# Reading an antibody interface, swap by swap

A tyrosine on one helix of our target lay where both antibody chains met, touched by loops from each. The target was a DUF2835 domain-containing protein from Halomonas, possibly just one domain of it, and the binder was an antibody Fv.

The target sequence: MHSIDVILHLSVTECLAYYEGRYDNVRARSVDGRWVVFPAHAVQRVVGHEGVHGVFRITFTDQGRFHHIVPLNRY

The starting heavy chain (HC) and light chain (LC): VH: QVQLTESGPGLVAPSQSLSITCTVSGFSLTSSFDHWVRQPPGKGLEWLVVIRRNRPPGYNSALKSRLSISKDNSKSQVFLKMNSLQTDDTAMYYCARTAKLQYWGQGTTLTVSS VL: DIELTQSPATLSVTPGDSVSLSCRASQSVGILLHWYQQKSHESPRLLIKYASMLVSGIPSRFSGSGSGTDFTLSINSVETEDFGMYFCQQGFDPPLTFGGGTKLEIK

Predicted starting complex, target first:
Amino acid sequence: MHSIDVILHLSVTECLAYYEGRYDNVRARSVDGRWVVFPAHAVQRVVGHEGVHGVFRITFTDQGRFHHIVPLNRY
Amino acid sequence: QVQLTESGPGLVAPSQSLSITCTVSGFSLTSSFDHWVRQPPGKGLEWLVVIRRNRPPGYNSALKSRLSISKDNSKSQVFLKMNSLQTDDTAMYYCARTAKLQYWGQGTTLTVSS
Amino acid sequence: DIELTQSPATLSVTPGDSVSLSCRASQSVGILLHWYQQKSHESPRLLIKYASMLVSGIPSRFSGSGSGTDFTLSINSVETEDFGMYFCQQGFDPPLTFGGGTKLEIK
Repeated sequence: MHSIDVILHLSVTECLAYYEGRYDNVRARSVDGRWVVFPAHAVQRVVGHEGVHGVFRITFTDQGRFHHIVPLNRY
Repeated sequence: QVQLTESGPGLVAPSQSLSITCTVSGFSLTSSFDHWVRQPPGKGLEWLVVIRRNRPPGYNSALKSRLSISKDNSKSQVFLKMNSLQTDDTAMYYCARTAKLQYWGQGTTLTVSS
Repeated sequence: DIELTQSPATLSVTPGDSVSLSCRASQSVGILLHWYQQKSHESPRLLIKYASMLVSGIPSRFSGSGSGTDFTLSINSVETEDFGMYFCQQGFDPPLTFGGGTKLEIK
């Protein structure tokens, strides 16, 4: 298992387009400045009424498949 | 306008298999999700299965061993198969469309009886 | 499986009353909770999508709120056509699940 911390700033409208299956992947910037592509269905796990905003830890299996997403913002 | 119409056998004996068809008409560019949902007489809604783009089908956990779903895009049809029918499989069977089950057919009744 | 518990099982009201229906999830579903109305001998009708968004063509007396595990459907000034069954449904993870329903009936 490995993880990367990404910055997400997605409106509700963008998140719901992912949930409805309009796009398969999301592209986001990591905290350390790299571009990361991950499955769009990960966003549905953290979407709220204001969309998705903040820093999130994404965990991948050793095979590189999406496993888990959690917010790192505690405020 | 999206319209969904279920068709099925109506009456089936126990231990037999169910095959029902959902025919989708109209034009929807936003839909890549097709569901089957059932409702026993006088009871609530029970989700059965979804077929969607670029992912394996998702199944009701209790019924997974008896269910299969397939799709024929050229005919705009979605197929449900359910094996080993019993009397408690008697229900109205609906197909529904989009991730949020926005469009529903009128349903088709299945009765499982000797 | 994510269990959805609806309460009360039955609401008996007079037209003009305002009511709230509860749906509680056994684990967080974020905002991926939808509300349906079903009248006798009809297919379900989507009322509220994504917890709080009113579906086009649904009367504004319907509203939804909540996120995570606790959700509410509200009907302001119930009309005679509103009597029937109401179901919540989570779209968060398969297997997708419905609540057991709340029957809204005339007093």

The structures and binding effects here, however believable, were computed and never measured. Numbering runs sequentially along each chain, and residues without an HC or LC label belong to the target.

That tyrosine was Tyr19. Around it lay Leu16, the acidic Glu20 and Asp24, and a stretch running from Gln44 to His49. Each variant was built on the best design so far, which we will call the template, and compared with it.

## The light chain from Tyr19 to His49

We began with LC Gly91Lys, which was predicted to be severely damaging. The glycine, in CDR-L3, had hydrogen-bonded to Tyr19 through its backbone. The variant had no reliable pose, so we can only suspect that a long, charged side chain was hard to accommodate there.

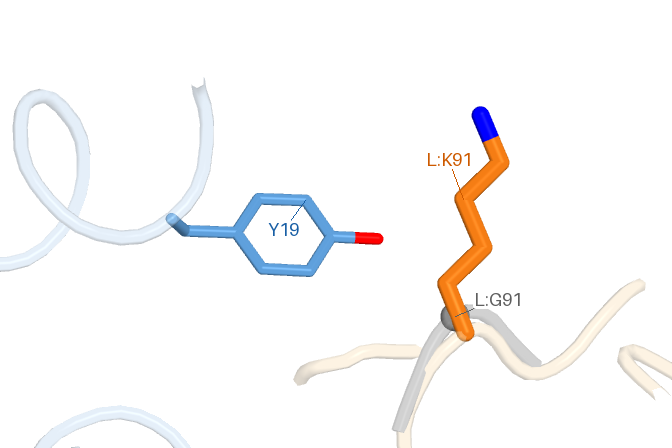
LC Gly91Lys near Tyr19, laid onto the template's pose, with the old side chain gray, the new one orange and target residues blue, as in all close-ups. The close-ups each come from a single predicted structure, whose polar contacts are dashed; only those that persist from model to model count as bonds in the text.

Next door, LC Phe92Trp was also predicted to be highly damaging. The phenylalanine had rested against Arg45 while its backbone bonded to Gln44. Tryptophan may have been too bulky, although the modelled complex was too uncertain to tell.

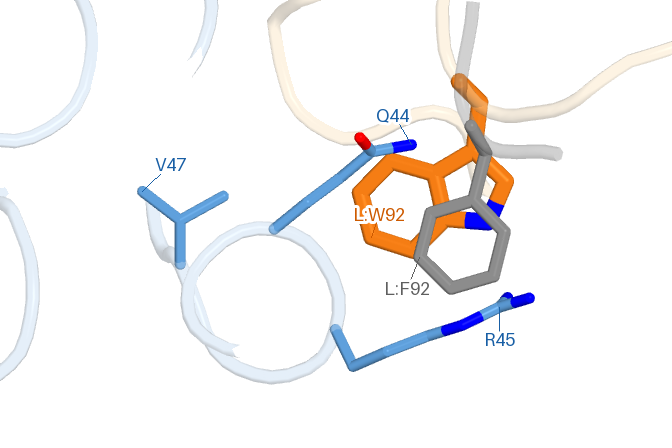
LC Phe92Trp with Gln44, Arg45 and Val47.

For LC Ile31His, in CDR-L1, the prediction was again severe damage. Isoleucine had nestled against Val47, Gly48 and His49, and with histidine no dependable binding arrangement emerged. A polar ring was perhaps a poor substitute for a branched hydrocarbon on that loop.

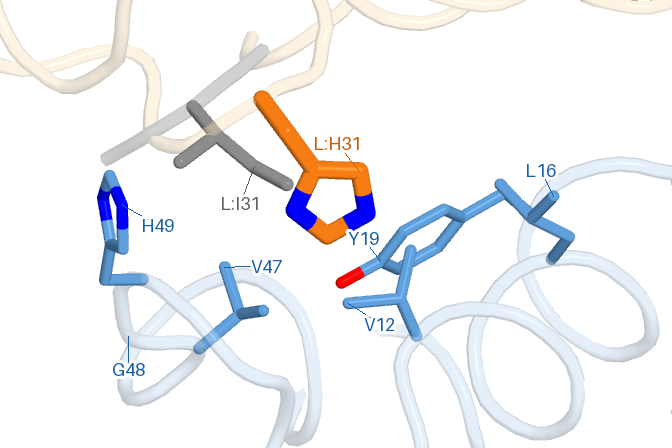
LC Ile31His with Val12, Leu16, Tyr19, Val47, Gly48 and His49.

LC Leu32Phe was predicted to be advantageous. Like leucine, phenylalanine lay against Tyr19, Gln44 and Val47, though LC Ile31 lost its contact with Val47. The broader ring probably filled the same space more completely. This variant became the template.

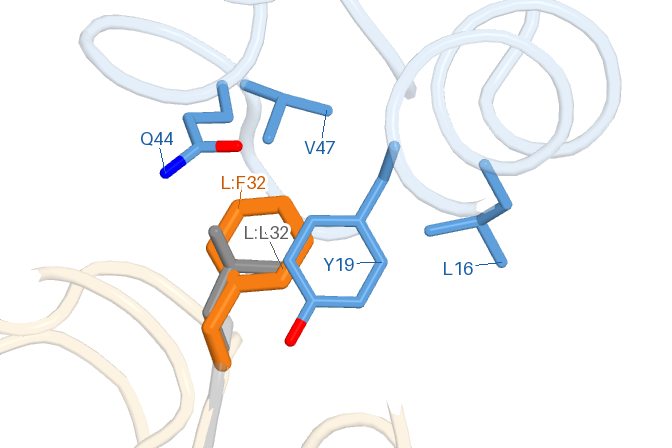
LC Leu32Phe with Leu16, Tyr19, Gln44 and Val47.

## The flanks: Asp24 and the Gln44 to His49 stretch

The combination HC Arg53Met + LC Ser52Gly + LC Phe92Tyr was predicted to be damaging. The arginine had made a salt bridge with Asp24 and a hydrogen bond to the Gly21 backbone, whereas methionine made no lasting contact. HC Asn54 also lost its bond to Asp24, and HC Arg55 left His41.

LC position 52 only grazed His49 either way, while LC Tyr92 kept the phenylalanine's contacts and added packing against Gln44. The lost polar contacts were a plausible cause, but the swaps were not tested separately.

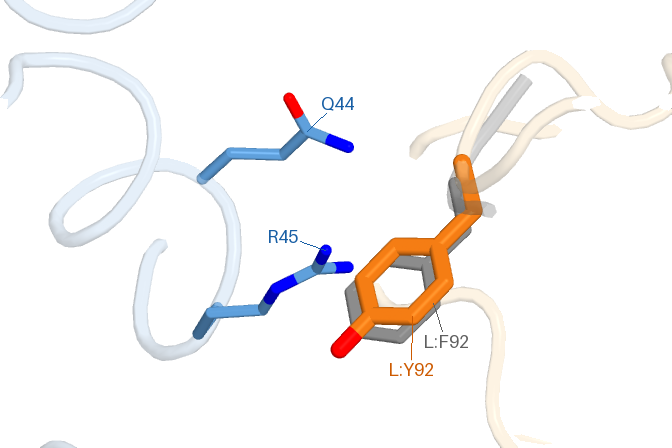
LC Phe92Tyr with Gln44 and Arg45.

With LC Gly30Arg, the predicted effect was advantageous. Glycine had offered no persistent contact. Arginine lay against Val46 and hydrogen-bonded to the backbones of Val46 and Val47. Carbonyl groups at the end of a helix often lack partners, which may explain why a long hydrogen-bond donor suited this spot. We carried the swap forward.

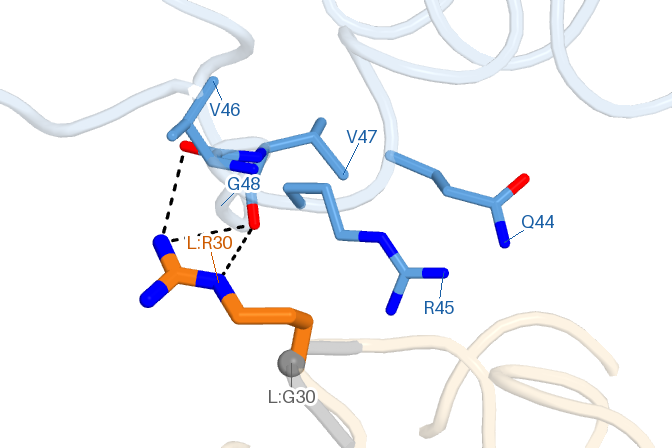
LC Gly30Arg with Gln44, Arg45, Val46, Val47 and Gly48.

## Around Tyr19 and Glu20

LC Gly91Ser was predicted to be damaging, so the template kept its glycine. Serine preserved the backbone bond to Tyr19 and added a side-chain bond to it, but HC Ala99 came away from Glu20 and HC Arg55 from His41. Even a small side chain here seemed to shift the fit, at a cost the new bond did not repay.

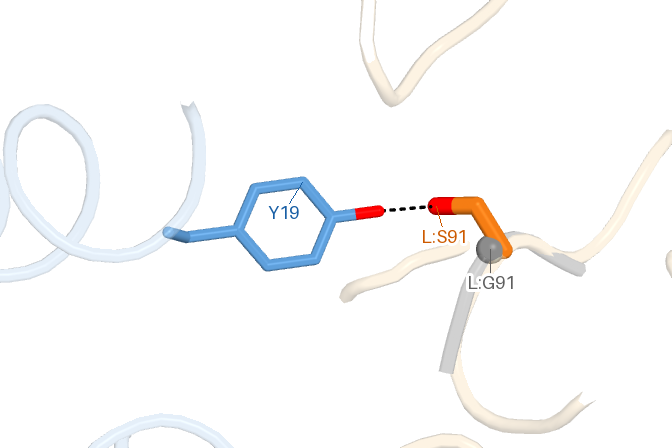
LC Gly91Ser beside Tyr19.

Severe damage was predicted for HC Ala99Asp, in CDR-H3. In the template, alanine sat against Tyr19 and Glu20, its backbone bonded to the latter. The variant could not be placed with confidence. Likely reasons were repulsion from Glu20 and the cost of burying a charge beside an aromatic ring.

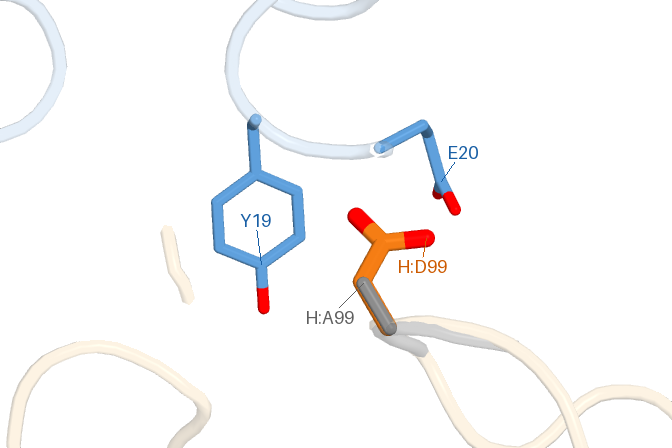
HC Ala99Asp near Tyr19 and Glu20, laid onto the template's pose.

HC Phe33Trp, in CDR-H1, was predicted to be tolerated, with essentially no change. Phenylalanine had by now been only brushing Tyr19, Glu20 and Gly21. Tryptophan pressed against Tyr19 and hydrogen-bonded to the Glu20 backbone, as its ring NH allows, and LC Phe32 reached Leu16. These extra contacts brought no evident benefit, and the template stayed as it was.

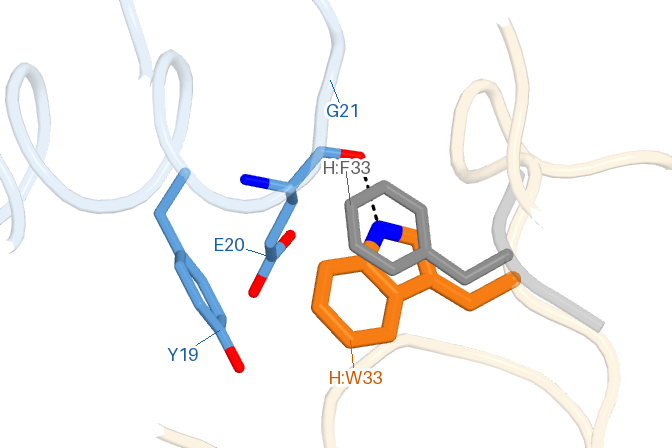
HC Phe33Trp with Tyr19, Glu20 and Gly21.

Together, HC Lys100Pro + LC Ser52Leu + LC Gly91Ser were predicted to be damaging. Proline gave up the lysine's salt bridge and hardly reached Glu20. Leucine settled against His49, which serine had only skimmed, and LC Phe92 gained a backbone bond to Arg45. LC Ser91 again added its bond to Tyr19, and HC Ala99 again lost its packing with Glu20. Because the serine had been unfavorable alone, we could not assign the loss to the missing salt bridge.

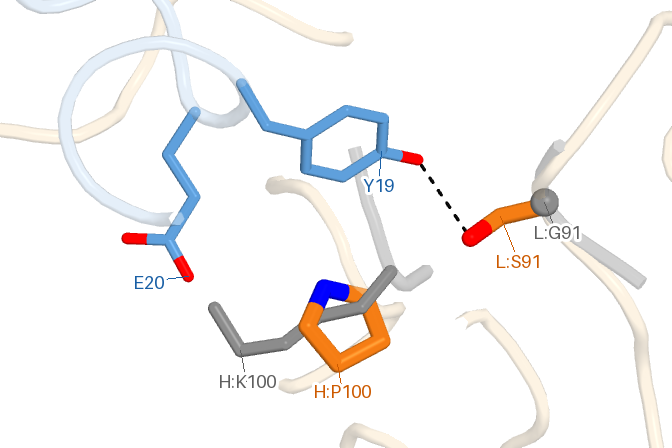
LC Gly91Ser + HC Lys100Pro with Tyr19 and Glu20.

## Asp24, Arg45 and CDR-L3

The prediction for HC Asn54Thr, in CDR-H2, was that it would be tolerated, leaving things about level. Asparagine had both touched Asp24 and hydrogen-bonded to it, while threonine only touched it. That bond, at the edge of the site, was apparently worth little. The swap was not kept.

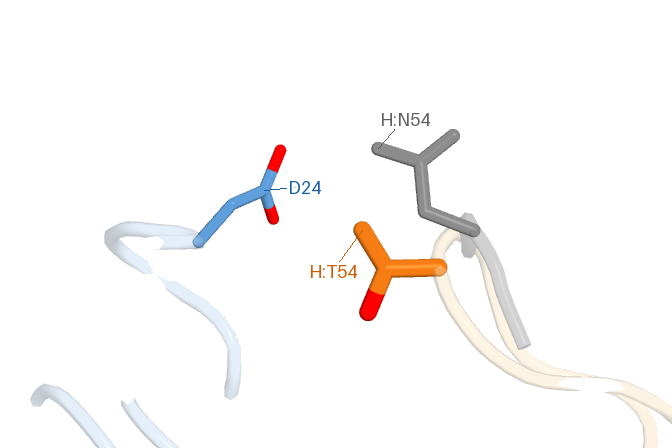
HC Asn54Thr beside Asp24.

LC Asp93Tyr came out as damaging in the prediction. Aspartate had formed a salt bridge with Arg45, and tyrosine made only glancing contact. An aromatic ring can stack on arginine, but here the opposite charge seemed more useful.

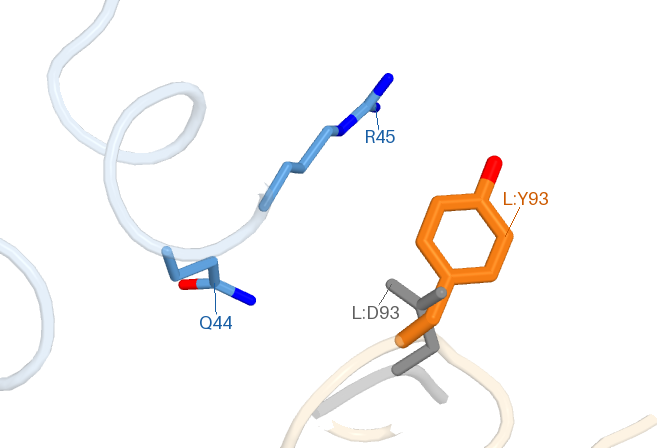
LC Asp93Tyr with Gln44 and Arg45.

LC Gly91Lys, tried on the current template, was predicted to be damaging, though less drastically than on the starting design. This time the backbone bond to Tyr19 survived, but the lysine added no contact and HC Arg55 lost His41. As with serine, having a side chain here appeared to disturb the fit.

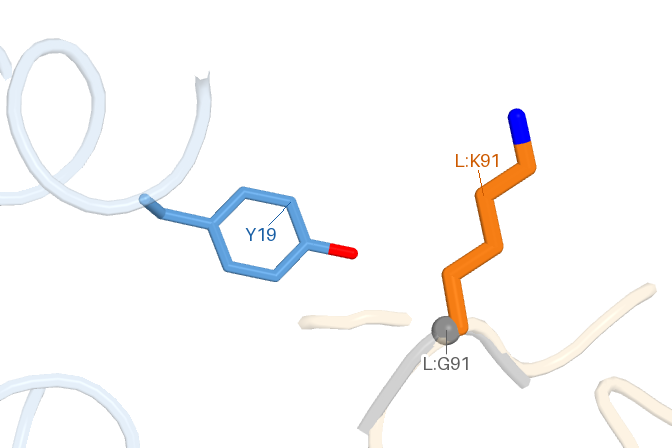
LC Gly91Lys beside Tyr19.

## Across both chains

HC Phe33Trp + HC Arg52Lys + LC Ser52Leu was predicted to be advantageous, and it became the template. Tryptophan again turned a faint touch into packing with Tyr19 and a bond to the Glu20 backbone. Leucine rested on His49, where serine had scarcely reached. Neither arginine nor lysine at HC position 52 engaged the target steadily, and the contacts of HC Asn54 with Asp24 by hydrogen bonding and of HC Arg55 with His41 were lost. Tryptophan alone had been neutral, so the gain may have come from the other swaps or from the combination.

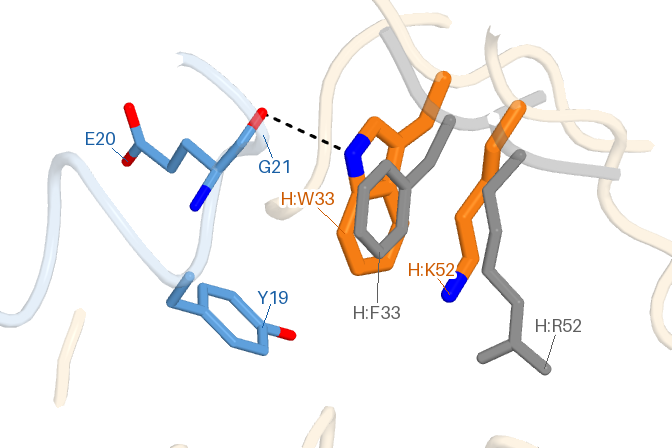
HC Phe33Trp + HC Arg52Lys with Tyr19, Glu20 and Gly21.

LC Leu96Phe, in CDR-L3, was predicted to be advantageous and was kept. Neither side chain made sustained contact with the target, so the contacts did not explain the result. Firmer packing within the antibody was one possibility.

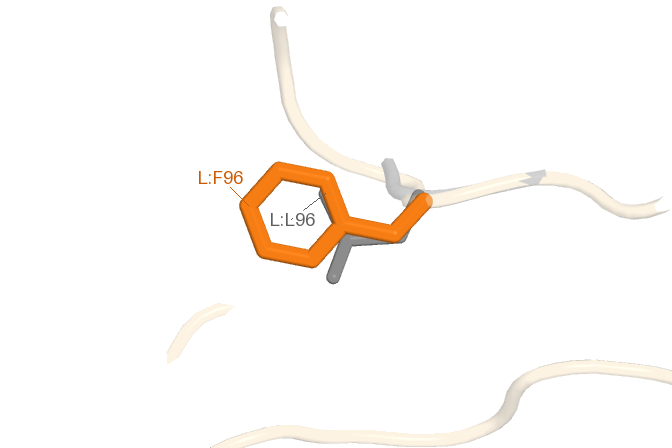
LC Leu96Phe, with no target residue close enough to be drawn.

## What this target wanted

That last variant was the best overall, predicted to be far better than the start, with a confidently modelled interface. It carried HC Phe33Trp + HC Arg52Lys + LC Gly30Arg + LC Leu32Phe + LC Ser52Leu + LC Leu96Phe.

Its sequence: VH: QVQLTESGPGLVAPSQSLSITCTVSGFSLTSSWDHWVRQPPGKGLEWLVVIKRNRPPGYNSALKSRLSISKDNSKSQVFLKMNSLQTDDTAMYYCARTAKLQYWGQGTTLTVSS VL: DIELTQSPATLSVTPGDSVSLSCRASQSVRIFLHWYQQKSHESPRLLIKYALMLVSGIPSRFSGSGSGTDFTLSINSVETEDFGMYFCQQGFDPPFTFGGGTKLEIK

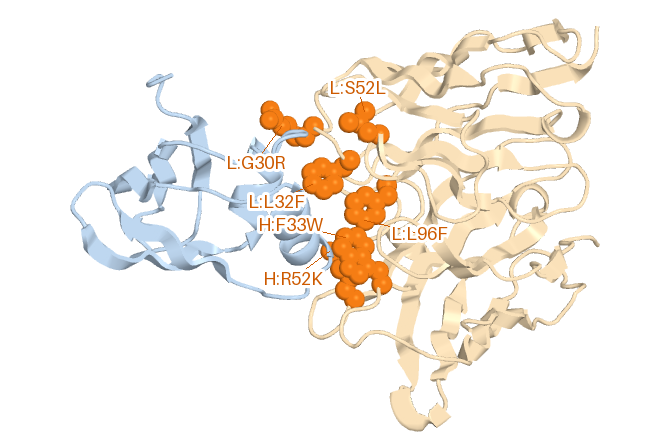
The whole final complex, with the target pale blue, the binder pale orange and side chains that differ from the start as orange spheres.

The predictions favored surrounding Tyr19 with aromatic rings, at LC Phe32 and LC Tyr50 and optionally HC Trp33, while keeping LC Gly91 and HC Ala99 small. Along Val46 to His49, they favored LC Arg30 donating hydrogen bonds to the backbone, beside hydrophobic LC Ile31. LC Leu52 covered His49 and LC Met53 covered Val12 and Leu16, though neither was tested alone. LC Phe96 helped without a steady target contact.

Charged target residues had opposite partners in the final model: LC Asp93 for Arg45, HC Lys100 for Glu20, and HC Arg55 for Asp24, which HC Arg53 had paired with at the start.

The predictions argued against lysine or even serine at LC 91, tryptophan in place of LC Phe92 beside Gln44 and Arg45, histidine at LC 31, an acid at HC 99 next to Glu20, and trading away the salt bridge to Arg45.